# Swapping side chains on a minibinder for a Bacteroides TonB-dependent receptor

A phenylalanine sits on a loop of the target, and several binder side chains gather around its ring. The target is a TonB-dependent receptor from an unclassified Bacteroides, possibly a single domain of it, and the binder is an 83-residue miniprotein.

Target sequence: MAADDAKDKESATAKISISGTIIDETTGESLAGVSVSLEGTDRTVYTDFDGKFKFSGVAPGEYTIKTTFISYKAFSSKVNAEPNKKNALNVKLKSLAM

Starting binder: GIRLEYEIVKSRDPGISLEILVDLAKEVIERRLGSDEPIQRPTYRIGDYDLNVMVDKKLRVIINAADINTKLSLARVRFRVVN

Co-folded model of the target and the binder:
Amino acid sequence: MAADDAKDKESATAKISISGTIIDETTGESLAGVSVSLEGTDRTVYTDFDGKFKFSGVAPGEYTIKTTFISYKAFSSKVNAEPNKKNALNVKLKSLAM
Amino acid sequence: GIRLEYEIVKSRDPGISLEILVDLAKEVIERRLGSDEPIQRPTYRIGDYDLNVMVDKKLRVIINAADINTKLSLARVRFRVVN
């Protein structure tokens, strides 16, 4: 099913967000300061002290979220930003060493 | 001056100086107070360490330190301003 069936809905896309929470996969600790990039745009944000990030004002479409963080493996995941759905990710990062 | 309390979340390297991390946390808080910057540049390099630093609106700081060569996590310390 097409997620974007009207251009008029695209003109109101300032309300669409992509968000998520990033934790250490092993310890469950929320990770602050993780660099989160929205591929295909120049947008980069950082996770807050609860491990949360948010991209606001996102046009509908398919994006790739990429993360980099000190001492953790890089992560990449697709997200389909749709106006009538939650666009939220739960990201678990693997440390470089155990 | 600014007085901080801290919590060591993780420490794997007794050689890393907490005093250096405290001084960095104070510097970052001072810059946050003097500017309405929405995002800090979170990565620093001091000696043989890579440091990731975040400060929020409540002037809480978290510093992650890694060995520049191995990339292994050496310390994670949280700081708060004492009122």

Every structure and outcome here is computed, and none is measured in an assay.

In the starting model, binder strands 3 and 4 cover that phenylalanine, target F49, along with target I70. A binder loop runs past target S71, and strand 5 faces target E29. Each trial applies three swaps to the parent, the best design so far, which is initially the starting binder. Swaps always refer to binder residues.

## Trial 1: V9I, L72K, R76Q

Binder V9 grazes target E29, and L72 rests on target A97. R76 forms a salt bridge with target E29 and a hydrogen bond with target Y72.

Per the model, these swaps probably impair recognition severely, so the parent stays. The variant cannot be placed reliably on the target. Glutamine lacks the charge for a salt bridge, making R76Q a plausible cause.

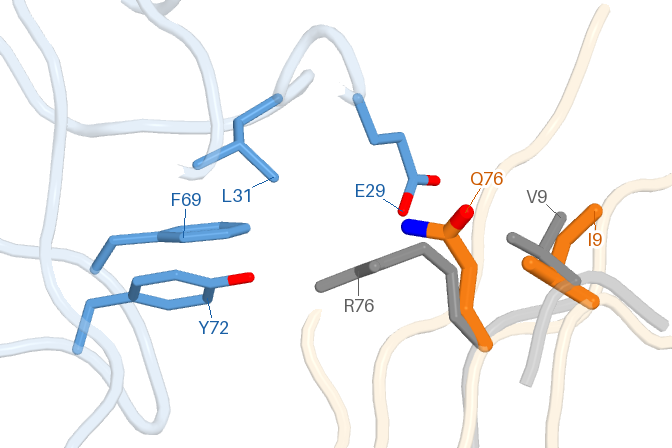
R76Q and V9I, overlaid on the parent's pose near target E29, L31, F69 and Y72, with old side chains gray, new ones orange and target residues blue. These views use one predicted model apiece and draw its polar contacts as dashes; the text follows the consensus of the predictions, so the two can differ.

## Trial 2: K10R, T43D, R78K

Binder K10 brushes target Y72, T43 has no lasting contact, and R78 pairs with target E29.

The predicted verdict is stabilizing for binding, and this variant becomes the parent. R10 now forms a salt bridge with target E29, while K78 and D43 have no stable partner. Binder I39 gains target D48, and R41 hydrogen-bonds to the backbone of target G33. Arginine at 10 may serve the acidic patch better than at 78, though the swaps cannot be separated.

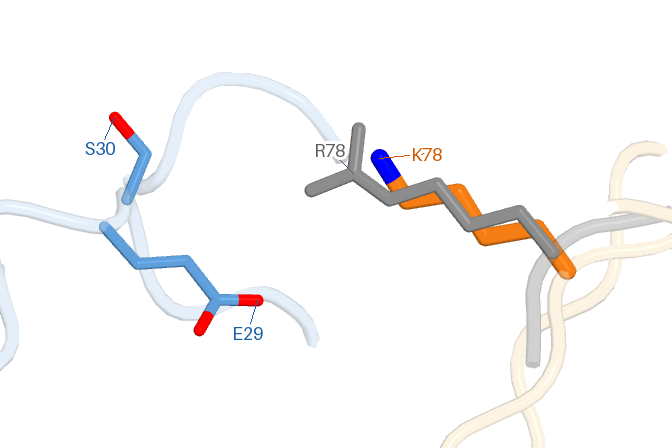
R78K beside target E29 and S30.

## Trial 3: N52H, I62V, D67N

Binder N52 lies against target I70 and I62 against target F49, while D67 has no regular partner.

The set appears detrimental to predicted binding and is dropped. H52 and V62 keep the same neighbors, and N67 remains unengaged. Valine may cover the ring less fully, but the contacts offer little explanation.

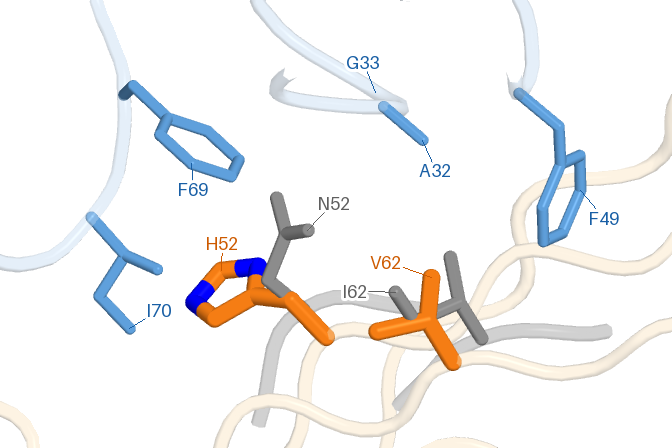
I62V and N52H among target G33, F49, F69 and I70.

## Trial 4: R60L, L72R, S73R

Binder R60 leans on target F49, L72 sits against target L96 and M98, and S73 makes a backbone hydrogen bond with target S71.

This is probably a much worse binder, so the parent stands. L60 still meets target F49, but R72 only skims target A97 and R73 loses the hydrogen bond. Two long, charged side chains may fit poorly in this loop.

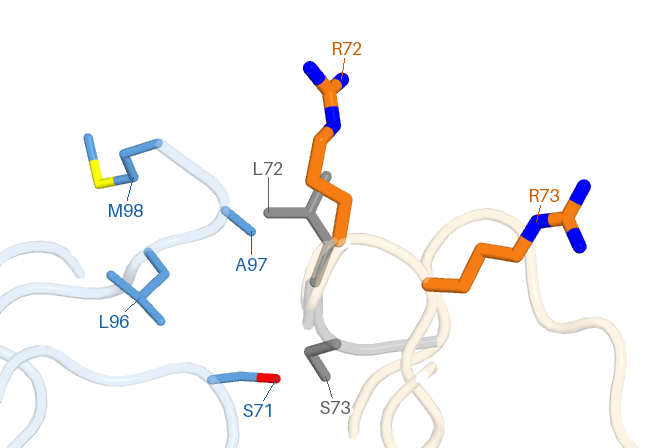
L72R and S73R near target S71, L96, A97 and M98.

## Trial 5: D50E, R60E, K71N

Binder D50 just reaches target I70, R60 lies on target F49, and K71 has a backbone hydrogen bond with target S71.

In short, much worse binding is likely, and the swaps are discarded. E50 settles on target I70 and N71 adds hydrogen bonds with target S71, yet E60 nearly leaves target F49. An acid may be unwelcome so near target D48. Extra hydrogen bonds do not guarantee a better design.

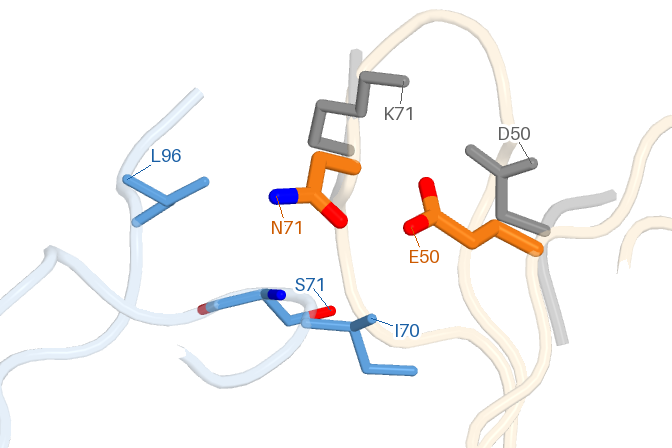
K71N and D50E by target I70, S71 and L96.

## Trial 6: D50E, M54L, D56E

Binder D50 grazes target I70, M54 spans target G33, D48 and F49, and D56 touches target F49.

Should the binder carry these swaps, its affinity is expected to fall sharply, so the parent is kept. E50 rests on target I70 and E56 stays on target F49. L54 trades target D48 for A32. Branched leucine may follow this surface less well than flexible methionine.

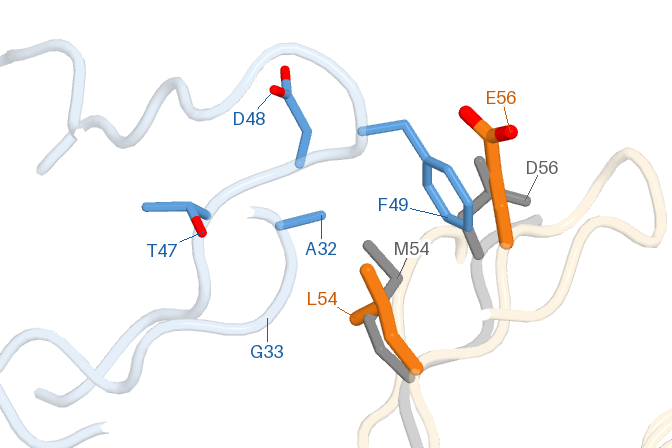
M54L and D56E against target A32, G33, D48 and F49.

## Trial 7: I39T, N52W, L72I

Binder I39 contacts target Y46 and D48, N52 meets target I70, and L72 meets target L96 and M98.

The model suggests that recognition suffers badly, and nothing carries forward. T39 disengages, W52 stays on target I70, and I72 adds target A97. Binder N64 loses target I70, perhaps because the bulky tryptophan crowds it out.

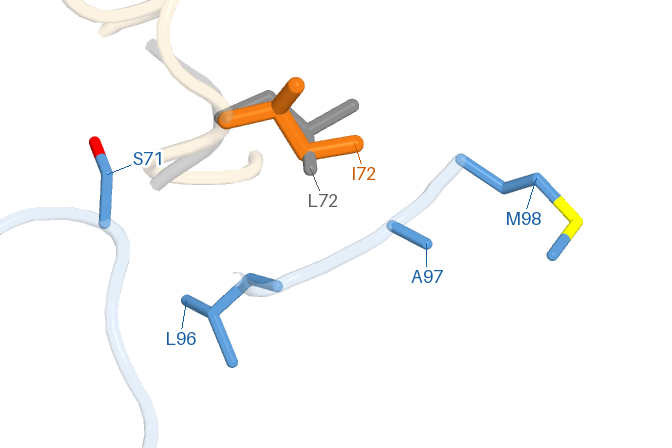
L72I near target S71, L96, A97 and M98.

## Trial 8: M54K, R60W, R76L

Binder M54 and R60 both touch target F49, and R76 pairs with target E29.

The computed verdict is strongly destabilizing for binding, leaving the parent in place. No dependable complex emerges. Putting a charge in the nonpolar cluster while removing one from the salt bridge could disrupt both patches.

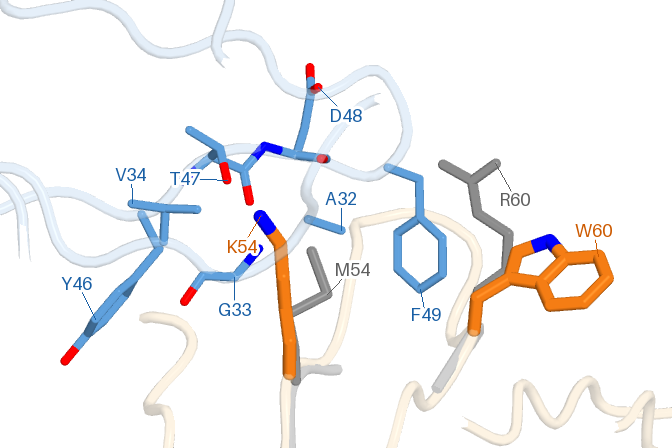
M54K and R60W, overlaid on the parent's pose near target G33, Y46, D48 and F49.

## Trial 9: D56S, I62L, K71R

Binder D56 and I62 flank target F49, while K71 makes its backbone hydrogen bond with target S71.

These swaps appear highly detrimental in the model and are set aside. Those contacts all survive, and R71 even adds target L96, so the contacts do not explain the loss.

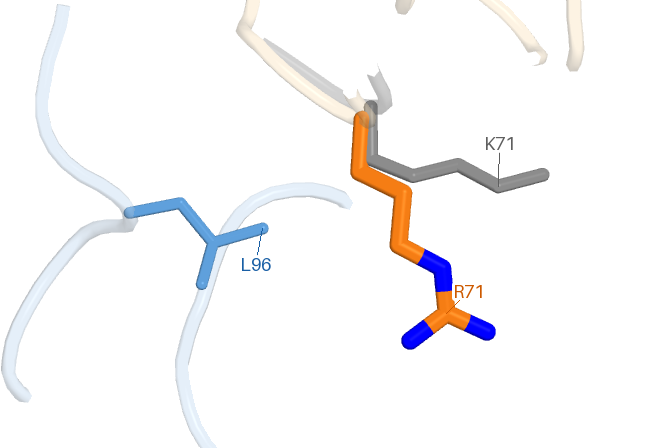
K71R beside target L96.

## Trial 10: I39M, R41L, M54I

Binder I39 and R41 share target Y46, and R41 also bonds to the backbone of target G33. M54 bridges target G33, D48 and F49.

The prediction is a far worse binder, so the parent remains. M39 and L41 both disengage, and I54 keeps only target G33 and F49. Leucine's side chain cannot donate a hydrogen bond, and isoleucine may lack methionine's reach.

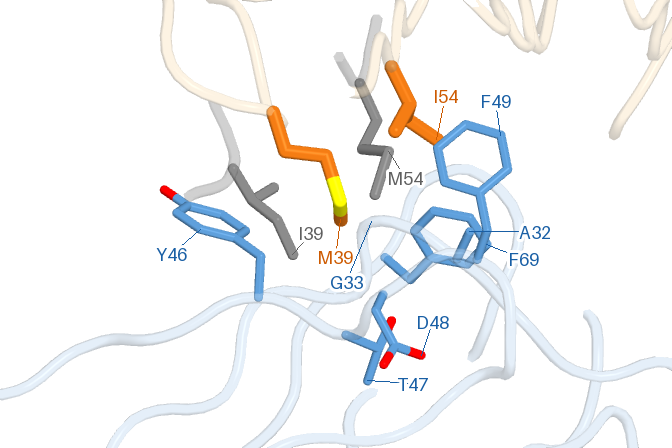
M54I and I39M near target G33, Y46, D48 and F49.

## Trial 11: R41M, R60H, L72E

Binder R41 engages target G33 and Y46, R60 covers target F49, and L72 lies by target L96 and M98.

The short version is likely much weaker binding, with no change of parent. The model finds no convincing arrangement. The swaps remove two positive charges and add a negative one, which may suit this partly acidic site poorly.

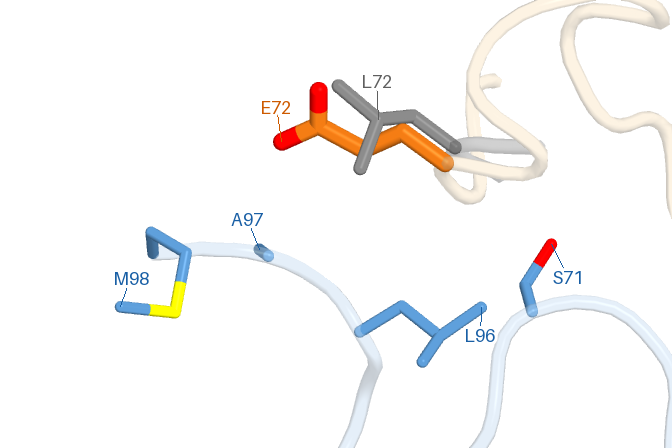
L72E near target S71, L96, A97 and M98.

## Trial 12: E37D, R41V, L72K

Binder E37 has no consistent partner, R41 holds target G33 and Y46, and L72 touches target L96 and M98.

With these swaps, predicted affinity falls, and the parent is retained. D37 stays unengaged, V41 keeps only target Y46, and K72 shifts to target A97. Thinner contact from both loops may be responsible. L72K allows a modelled complex here, hinting that it is not the sole problem in trial 1.

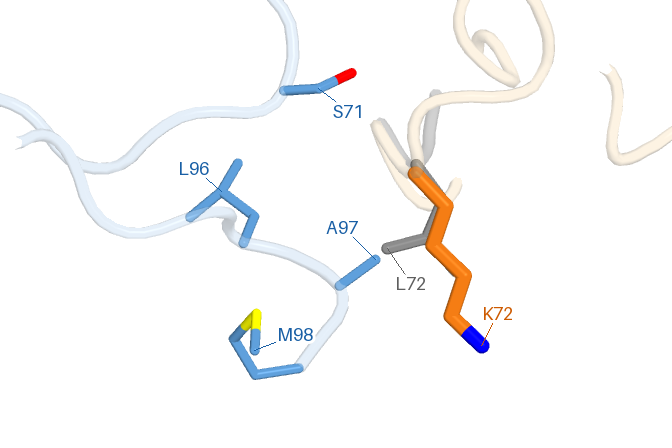
L72K near target S71, L96, A97 and M98.

## Trial 13: L51M, S73Q, R76P

Binder L51 brushes target I70, S73 hydrogen-bonds with target S71, and R76 pairs with target E29.

According to the model, recognition is probably greatly impaired, and the variant is dropped. It has no trustworthy docked position. Proline removes the salt bridge and also lacks the backbone NH a strand uses for pairing, so it may distort strand 5.

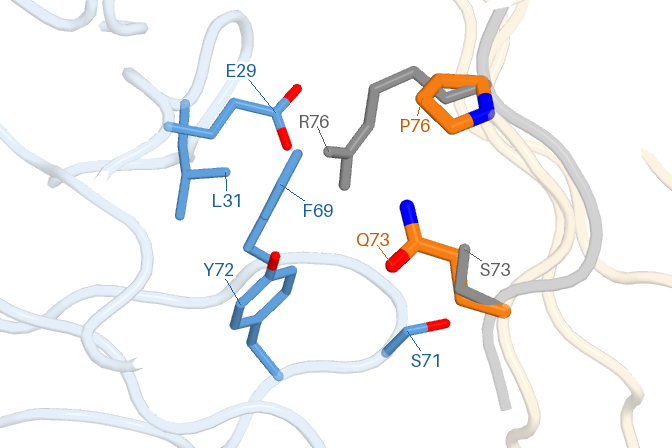
S73Q and R76P, overlaid on the parent's pose near target E29, F69, S71 and Y72.

## Trial 14: R10G, N64H, L72N

Binder R10 pairs with target E29, N64 rests on target I70, and L72 contacts target L96 and M98.

The modelled verdict is destabilizing for binding, so the parent continues. H64 adds target F69, but G10 loses the salt bridge and N72 only grazes target S71 and A97. The missing charge is a reasonable suspect.

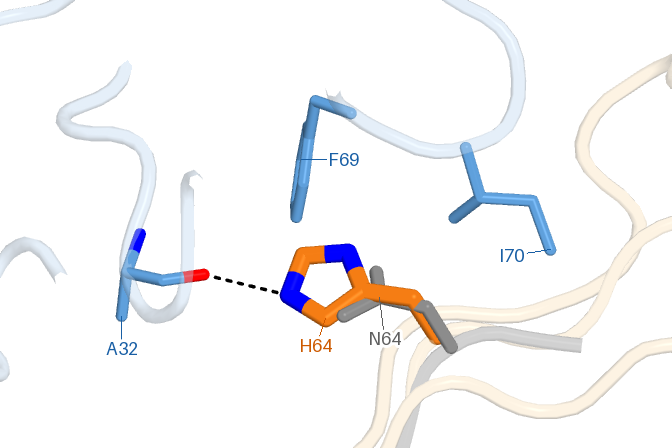
N64H beside target A32, F69 and I70.

## Trial 15: I39V, R41Y, R60E

Binder I39 and R41 sit against target Y46, and R60 against target F49.

The combination appears very detrimental to predicted binding and is not kept. V39 and Y41 both let go of the target, while E60 still touches F49. The loosened loop and the charge reversal at 60 may each contribute.

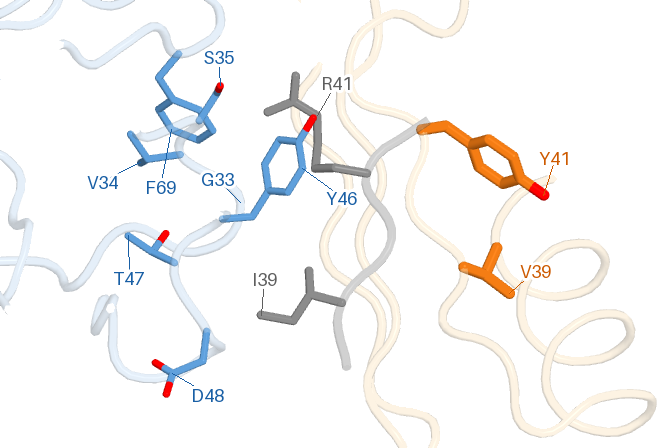
R41Y and I39V near target G33, S35, Y46 and D48.

## Trial 16: R10E, M54F, R60T

Binder R10 forms its salt bridge with target E29, while M54 and R60 border target F49.

This is probably a far poorer binder, and the parent holds. E10 loses the bridge and is likely repelled by the acidic patch. F54 and T60 both still reach target F49, suggesting that merely touching the ring is not enough.

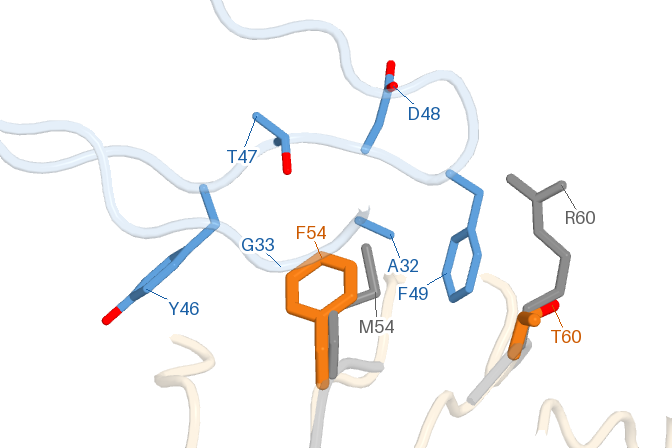
M54F and R60T around target A32, G33, D48 and F49.

## Trial 17: K71P, L72N, L74V

Binder K71 makes a backbone hydrogen bond with target S71, L72 lies against target L96 and M98, and L74 has no persistent contact.

In brief, better binding is likely, and this variant becomes the parent. P71 gives up the hydrogen bond, but N72 bonds to the backbone of target A97 and touches M98, while V74 meets target S71. Binder N52 now bonds to the backbone of target G33 as R41 releases it, and I39 loses its contacts.

N72 makes no such bond in trial 14, so its value seems to depend on context. Proline may shape the loop to present it, though no swap is tested alone.

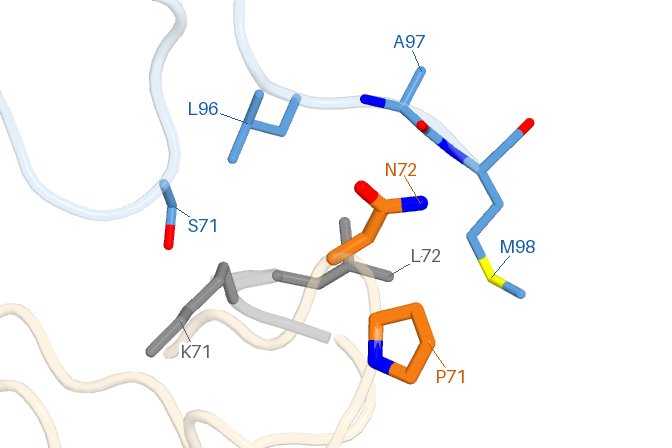
L72N and K71P near target S71, L96, A97 and M98.

## The final design

The best design overall comes from trial 17 and carries K10R, T43D, K71P, L72N, L74V and R78K. It is predicted to bind far better than the starting binder, with a confidently modelled interface.

Final binder: GIRLEYEIVRSRDPGISLEILVDLAKEVIERRLGSDEPIQRPDYRIGDYDLNVMVDKKLRVIINAADINTPNSVARVKFRVVN

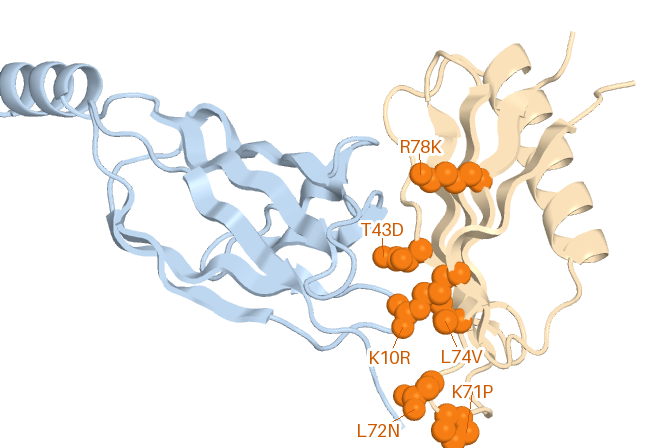
The final complex, with the target pale blue, the binder pale orange and side chains that differ from the start as orange spheres.

## What this target wants

The predictions favor surrounding target F49 with binder M54, D56, R60 and I62. Flexible methionine at 54 and long, positive arginine at 60 seem well suited: every variant replacing either fares far worse, although always alongside other swaps.

At the acidic patch, they favor arginine at binder positions 10 and 76. In the final model, R10 pairs with target D24, R76 pairs with target E29, and both hydrogen-bond to target Y72. No variant lacking R76 yields a reliable complex.

Compact side chains are favored elsewhere. Binder D50, N64 and A66 cover target I70, N52 bonds to the backbone of target G33, and P42 meets target Y46. The binder's P71, N72, S73 and V74 work as a set beside target S71, A97 and M98.

The predictions argue against acids at binder positions 10 and 60, rings at 52 and 54, and long side chains at 73. Variants replacing I39 or R41 also fare worse, though the final model does without their contacts. Even conservative swaps around target F49 call for caution, since keeping a contact does not ensure keeping predicted affinity.